Researcher: The target is an alpha/beta hydrolase fold protein from Betaproteobacteria: MNPATETVVLVHGLWMHGLVFGLLRRRLERSGFLTHAWSYPSVRHGLLANADALSRFLAGLHADPIHLVGHSLGGIVIANALARHPDARVRRCVLMGPPWSASRSATGLQRVPGISALIGRSMHDWLPAPRPQLPGVEIGVISGSRPIGLAGALVGLPRPHDGIVTVEETRVAGARDAVTLHVSHMEMLLSARCADQVAAFLHTGTFAHDAAESPAGQGIQP

The starting nanobody, numbered sequentially, is: QVQLVESGGALVQPGGSLRLSCAASGFTVSEYYMRWYRQAPGKEREWVAGIFPSGNLTSYEDSVKGRFTISRDDARNTVYLQMNSLKPEDTAVYYCAKPRGGSRRGGGYYWGQGTQVTVSS

Co-folded model of the target and the binder:
């Protein structure tokens, strides 16, 4: 009598390929998941085309339930896919460093002639787009506070940020939980702590907030 | 060869305490999300608690939060479940579980033989 094995689909960010998930996949598999790393043309294709491609991939996947994990732009693709084509099998999503509410890095680089093409059509489509609502799907957000990244250095990001996306820019209205880790944007793919937090949210619907840390008192926090 | 050997199950009165042990061999417990499950007669196995590779991250089923504590001793390659304030509804066979790991292995878990916990006045 074995508990059902659950499937996780991993969606990469701008200028990446599903192979960047090698370490995270191994860690999630050691947490009891089956994993798929899905690749898409993050620069050349528009956001809705990439979102619909993800929906077609999910439709061909024989798994129930399905969880999704997106890194950076990958979180945006996930949200748009689920908004356009809801999938009742999708239970939980973790978005790592999503440029959700804004992207100062993308906006700043968009202004530089010859460089604006490097942020890709999906990010260009996203910047002005309305942000979707995803009822029926439990969303967890991981943000990073280690400020190492070229885009952040070029455009000057307010702290805290992960070198590409500020913590504030990762805010997703209606998210079930959120956690900030001391990692840079790319370190999210490599960090064992980040992988454990992804697994915790996918298993339980909450991140493992460290109760062993001193409580901040019963004070009012913003 | 993966082996998991649970021990420490006993008959106790309500309100009592037990500590279960899961001695592991054939793998390193600190590399996996190790779990405790339990199965009462005539019921499906249910998840009780888990401990992540970092060791500081743990998770619990709502009905045992605040009463049960999962921990591990990396030097002894052993996972523990400290059970306090035991209730009759905690009566079950308790199992330690290791994920098989790797999508190519088809998922699933390795299980121990289980250890019986009975809470009865």
């Amino acid at each position: 009598m074995n508990p059902a094995t659950e499937t996780v689909v991993l969606v990469h960010g701008l200028w990446m390929h599903g192979l960047v998930f090698g370490l995270l996949r191994r860690r999630l598999e050691r947490s009891g998941f089956l994993t798929h790393a899905w690749s898409y043309p993050s620069v050349r294709h528009g956001l809705l085309a990439n979102a619909d491609a993800l929906s077609r991939f999910l439709a061909g996947l024989h798994a129930d339930p399905i969880h999704l994990v997106g890194h950076s732009l990958g979180g945006i693709v996930i949200a748009n896919a689920l908004a356009r084509h809801p999938d009742a099998r999708v239970r939980r999503c973790v978005l790592m460093g999503p440029p959700w509410s804004a992207s100062r890095s993308a906006t700043g680089l968009q202004r530089v002639p010859g460089i604006s093409a490097l942020i890709g059509r999906s990010m260009h489509d996203w910047l002005p787009a309305p942000r979707p609502q995803l009822p029926g799907v439990e969303i967890g957000v991981i943000s990073g506070s280690r400020p190492i990244g070229l885009a952040g250095a070029l455009v000057g990001l307010p702290r805290p940020h992960d070198g590409i996306v500020t913590v504030e820019e990762t805010r997703v209205a209606g998210a079930r939980d959120a956690v900030t880790l001391h990692v840079s944007h790319m370190e999210m793919l490599l960090s064992a702590r980040c992988a454990d937090q992804v697994a915790a949210f996918l298993h339980t619907g909450t991140f493992a907030h460290d109760a062993a840390e001193s409580p901040a008192g019963q004070g009012i926090q913003p | 060869q993966v082996q998991l050997v649970e021990s420490g199950g006993a008959l106790v009165q309500p309100g009592g305490s037990l500590r279960l042990s899961c001695a592991a061999s054939g793998f390193t417990v600190s590399e996996y999300y190790m779990r405790w499950y339990r199965q009462a007669p005539g019921k499906e196995r249910e998840w009780v608690a888990g401990i992540f590779p970092s060791g500081n991250l743990t998770s619990y089923e709502d009905s045992v939060k605040g009463r049960f504590t999962i921990s591990r001793d990396d030097a002894r390659n052993t996972v523990y479940l400290q059970m306090n304030s035991l209730k009759p509804e905690d009566t079950a066979v308790y199992y330690c579980a290791k994920p098989r790991g790797g999508s190519r292995r088809g998922g699933g878990y390795y299980w121990g033989q289980g250890t019986q916990v009975t809470v009865s006045s």

Modeller: All structures and outcomes here come from comparing computed predictions of the complex, not from measurements.

Researcher: The binder's S103, in CDR3, only grazes target L34. Give me a call on S103G: keep, cut, or indifferent?

Modeller: Cut; predicted binding worsens. The variant has no reliable pose, so contacts can't explain the loss. Glycine may make the loop too flexible.

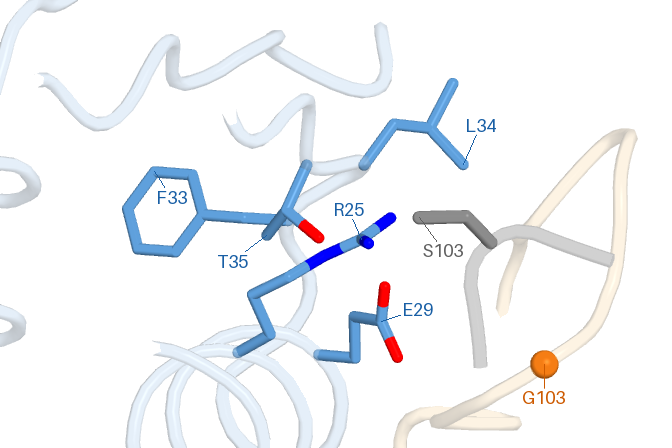
S103G laid onto the earlier pose near target E29, L34 and T35, with the old side chain gray, the new one orange and target residues blue. Here and below, any dashes link polar atoms that lie close in one sampled model; the text follows the consensus of the predictions, so the two can differ.

Researcher: What's the verdict on S103I, which puts a branched hydrophobic group at that same light contact?

Modeller: Unfavorable: weaker predicted binding, again without a dependable pose. Since both removing and enlarging the side chain hurt, serine's small size and hydroxyl may suit this spot. S103 stays.

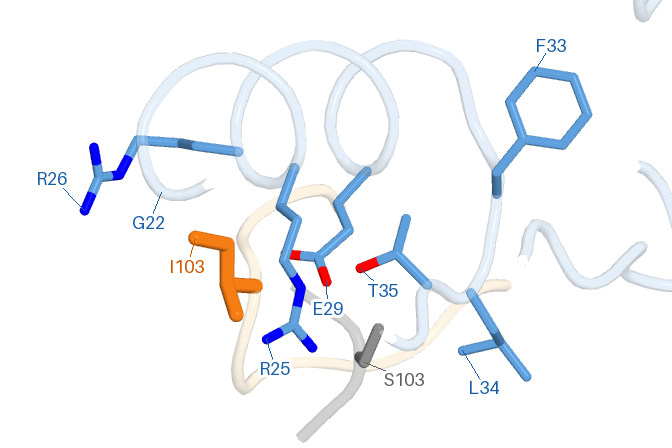
S103I laid onto the earlier pose near target R25, E29, L34 and T35.

Researcher: Binder N56, in CDR2, makes no consistent contact with the target. Should N56Q be considered a downgrade?

Modeller: No, a predicted upgrade, and it enters the working design. Q56 forms a hydrogen bond with target R193. Glutamine carries the same amide one carbon farther out, which probably supplies the reach that asparagine lacks.

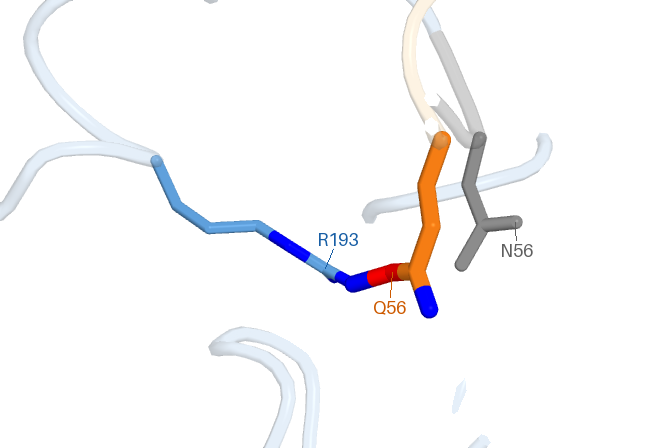
N56Q with target R193.

Researcher: Next door, binder L57 rests against target D196 and A208. Does L57Q strengthen or weaken the complex?

Modeller: It weakens the modelled complex, so L57 stays. The variant can't be placed with confidence, but a polar amide is plausibly a poor substitute for leucine against an alanine's methyl group.

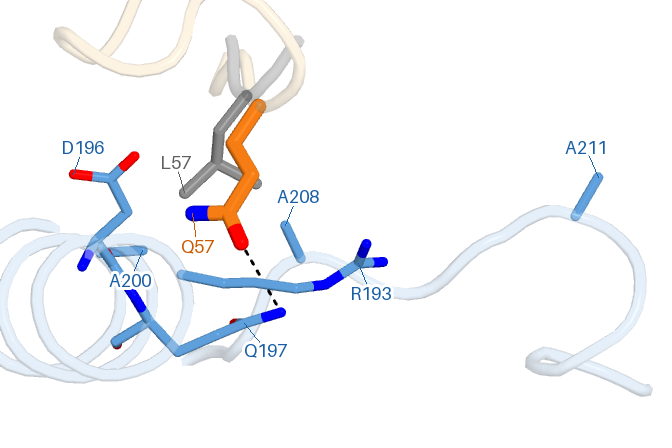
L57Q with target D196, Q197, A208 and A211.

Researcher: The binder's F52, also in CDR2, lies against target D196, A199, A200 and H203. What's F52Y likely to do to binding?

Modeller: It's predicted to enhance it greatly, and the working design now carries N56Q and F52Y. Tyrosine keeps that packing and adds hydrogen bonds to target H203 and the backbone of A200. The likely advantage is that a ring already seated on this helix presents its new hydroxyl to polar partners without giving up its fit.

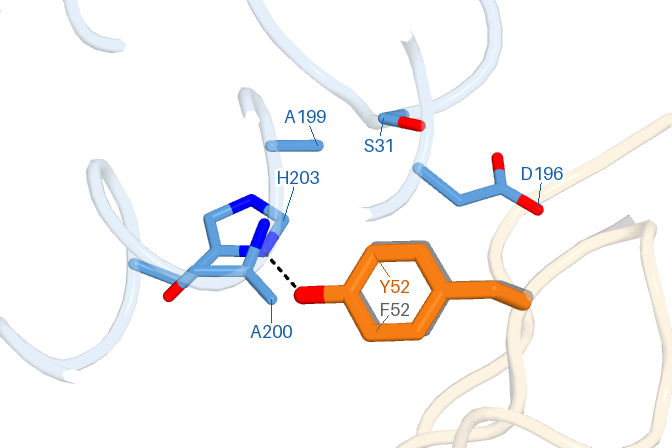
F52Y with target D196, A199, A200 and H203.

Researcher: Binder G108, in CDR3, uses its backbone to hydrogen-bond with target T5. How does G108N alter the interaction?

Modeller: The predicted interaction is diminished, so G108 stays. Asparagine touches and hydrogen-bonds to T5, but the pose shifts, and binder S103 loses the hydrogen bonds it makes in the working design to target E29 and the backbone of T35. Making room for a side chain here seems to cost more elsewhere than it earns locally.

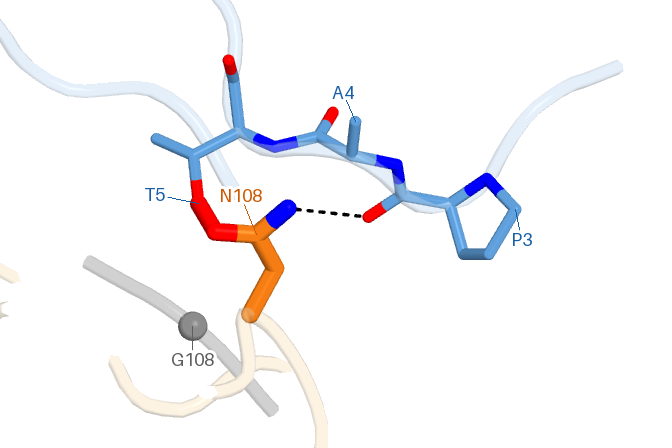
G108N with target P3, A4 and T5.

Researcher: In CDR2, binder S54 hydrogen-bonds to target D196 through both backbone and side chain. Is S54N a keep, a cut, or indifferent?

Modeller: Cut; computed binding worsens sharply. Only the backbone bond survives, and binder L57 loses a contact with target A211. Asparagine is polar too, but its longer side chain probably can't meet the aspartate where serine's hydroxyl does.

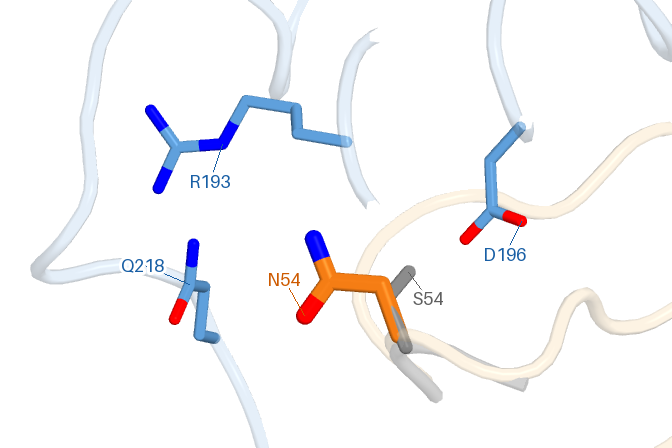
S54N with target R193, D196 and Q218.

Researcher: Binder G101, in CDR3, just brushes target E29 and R30. What's the binding verdict on G101K?

Modeller: Unfavorable: much weaker predicted binding, so the edit is dropped. Lysine finds no stable partner, even with target E29 nearby, and binder S103 loses its bond to the target's T35 backbone. A side chain may disturb the loop's shape, and the positive charge of target R30 could add repulsion.

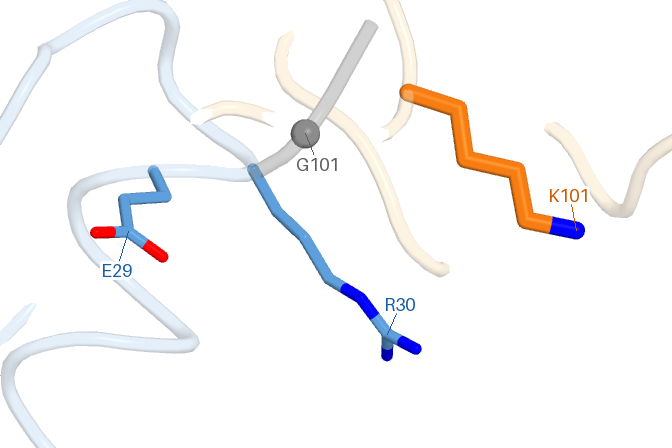
G101K with target E29 and R30.

Researcher: In CDR1, binder Y32 leans on target R30. Would Y32W be a downgrade from the working design?

Modeller: No, essentially a lateral move in predicted binding, and Y32 stays. Tryptophan also lies against R30, and binder P99 gains a contact with that arginine. Either aromatic ring seems to offer enough surface, with no clear reward for the larger one.

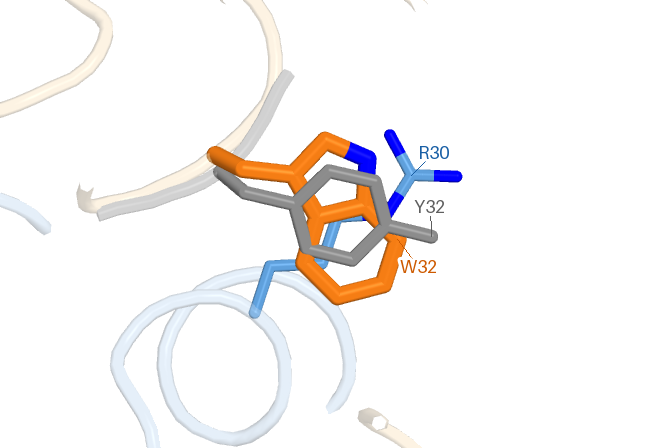
Y32W with target R30.

Researcher: Binder P99, in CDR3, sits against target G32. Does P99L strengthen or weaken the complex?

Modeller: It's predicted to weaken it severely, so P99 stays. No trustworthy pose emerges to show why. Proline restricts the backbone, and leucine may give up a constraint that helps position CDR3.

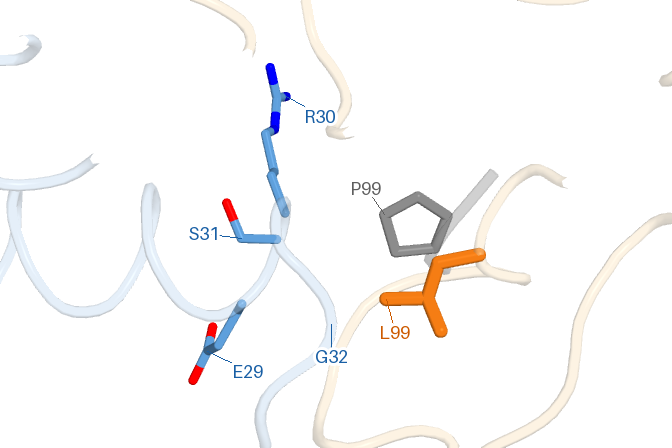
P99L with target R30, S31 and G32.

Researcher: Binder L57 now touches target D196, Q197, A208 and A211. What's L57D likely to do?

Modeller: It's expected to diminish binding greatly, and it isn't kept. The pose is uncertain, so I can only infer a cause: aspartate removes nonpolar surface and would bring a negative charge close to target D196.

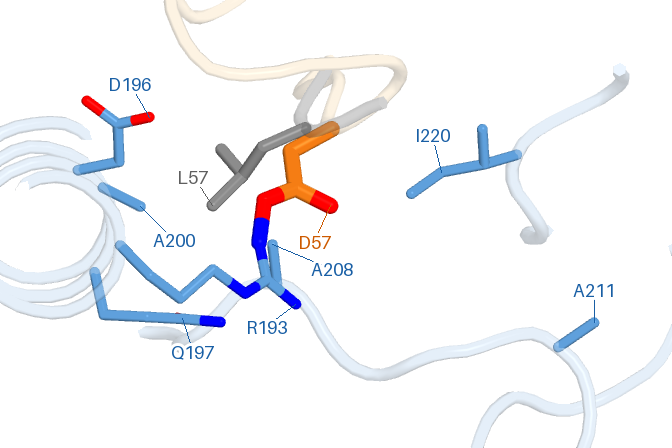
L57D with target D196, Q197, A208 and A211.

Researcher: Return to binder G101 and its faint contact with target E29 and R30. State how G101L alters the interaction.

Modeller: The modelled interaction is diminished, so G101 stays. Leucine does pack against both residues, but binder S103 loses its bonds to target E29 and T35, and binder L57 loses target A211. With lysine and leucine both unfavorable, the loop probably depends on glycine's small size or backbone freedom.

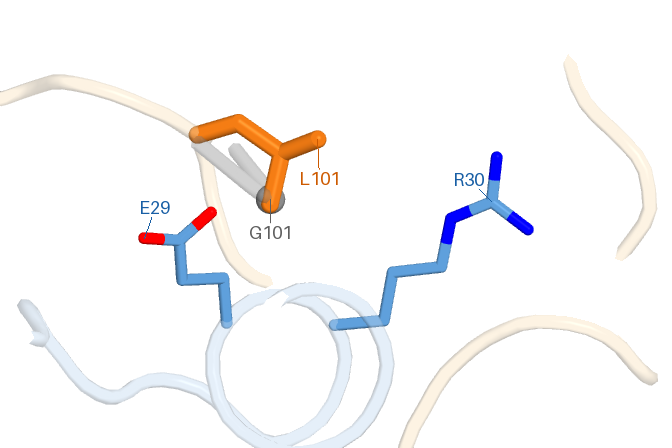
G101L with target E29 and R30.

Researcher: L57N puts a neutral amide where the binder's leucine meets target D196, Q197, A208 and A211. Keep, cut, or indifferent?

Modeller: Cut; predicted binding is far worse. Asparagine retains only the A208 contact. Glutamine, aspartate and asparagine all lose to leucine, which suggests that the shared problem is lost hydrophobic packing, since charge alone can't account for it.

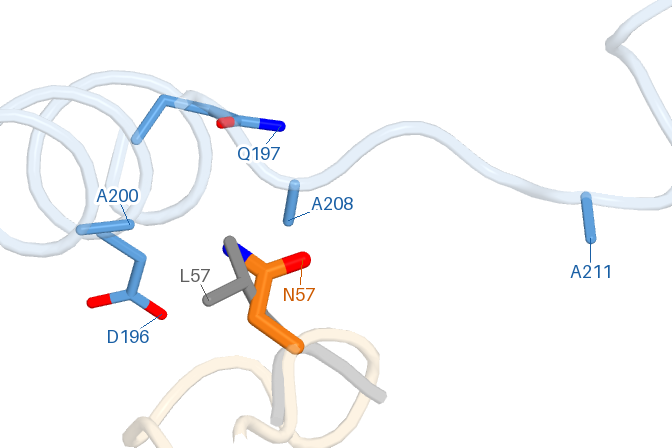
L57N with target D196, Q197, A208 and A211.

Researcher: What's the verdict on P99Q, replacing the binder proline that rests on target G32?

Modeller: Unfavorable: far weaker computed binding, so it's dropped. Glutamine still touches G32 and adds a hydrogen bond to its backbone, while binder Y109 gains contact with target N2. However, binder R35, L57 and S103 lose their links to target H203, A211 and T35, respectively. Taken with P99L, this suggests that proline supports the geometry of the wider interface.

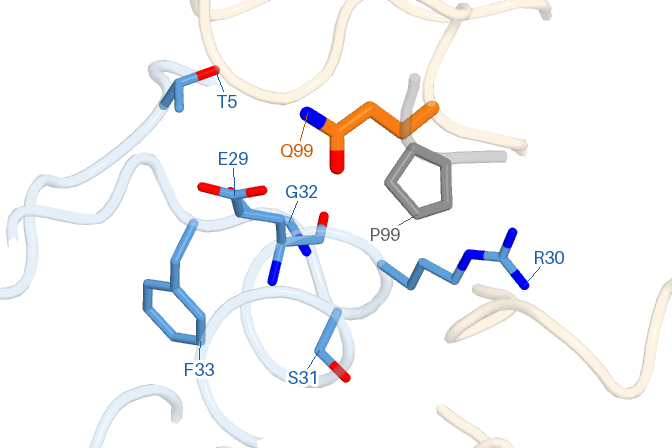
P99Q with target R30, S31, G32 and F33.

Researcher: Which design comes out best overall?

Modeller: The one carrying N56Q and F52Y. Its predicted binding is far better than the starting design's, though confidence in its interface is moderate. Its sequence is: QVQLVESGGALVQPGGSLRLSCAASGFTVSEYYMRWYRQAPGKEREWVAGIYPSGQLTSYEDSVKGRFTISRDDARNTVYLQMNSLKPEDTAVYYCAKPRGGSRRGGGYYWGQGTQVTVSS

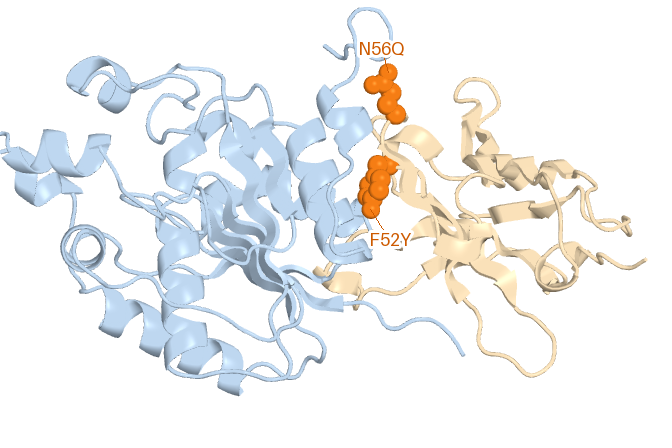
The whole final complex, with the target pale blue, the binder pale orange and the side chains changed by N56Q and F52Y as orange spheres.

Researcher: What does this target want from a binder?

Modeller: In CDR2, the predictions favor tyrosine at 52 to pack and hydrogen-bond around target A200 and H203, serine's short hydroxyl at 54 for target D196, and hydrophobic leucine at 57 against target A208 and A211. They also favor glutamine at 56, although its bond to target R193 isn't among the final design's contacts.

In CDR1, tyrosine or tryptophan at 32 serves against target R30. Binder E31 forms a salt bridge with that arginine, binder Y33 bonds to its backbone, and binder R35 bonds to target H203. Framework Y37 and W111 cover target P3, but no variant tests those five positions.

In CDR3, the predictions favor proline at 99, glycines at 101 and 108, and serine at 103 for target E29 and T35. They argue against polar replacements at 57, an amide at 54, and added bulk at those CDR3 positions, where a new local contact repeatedly comes with the loss of others.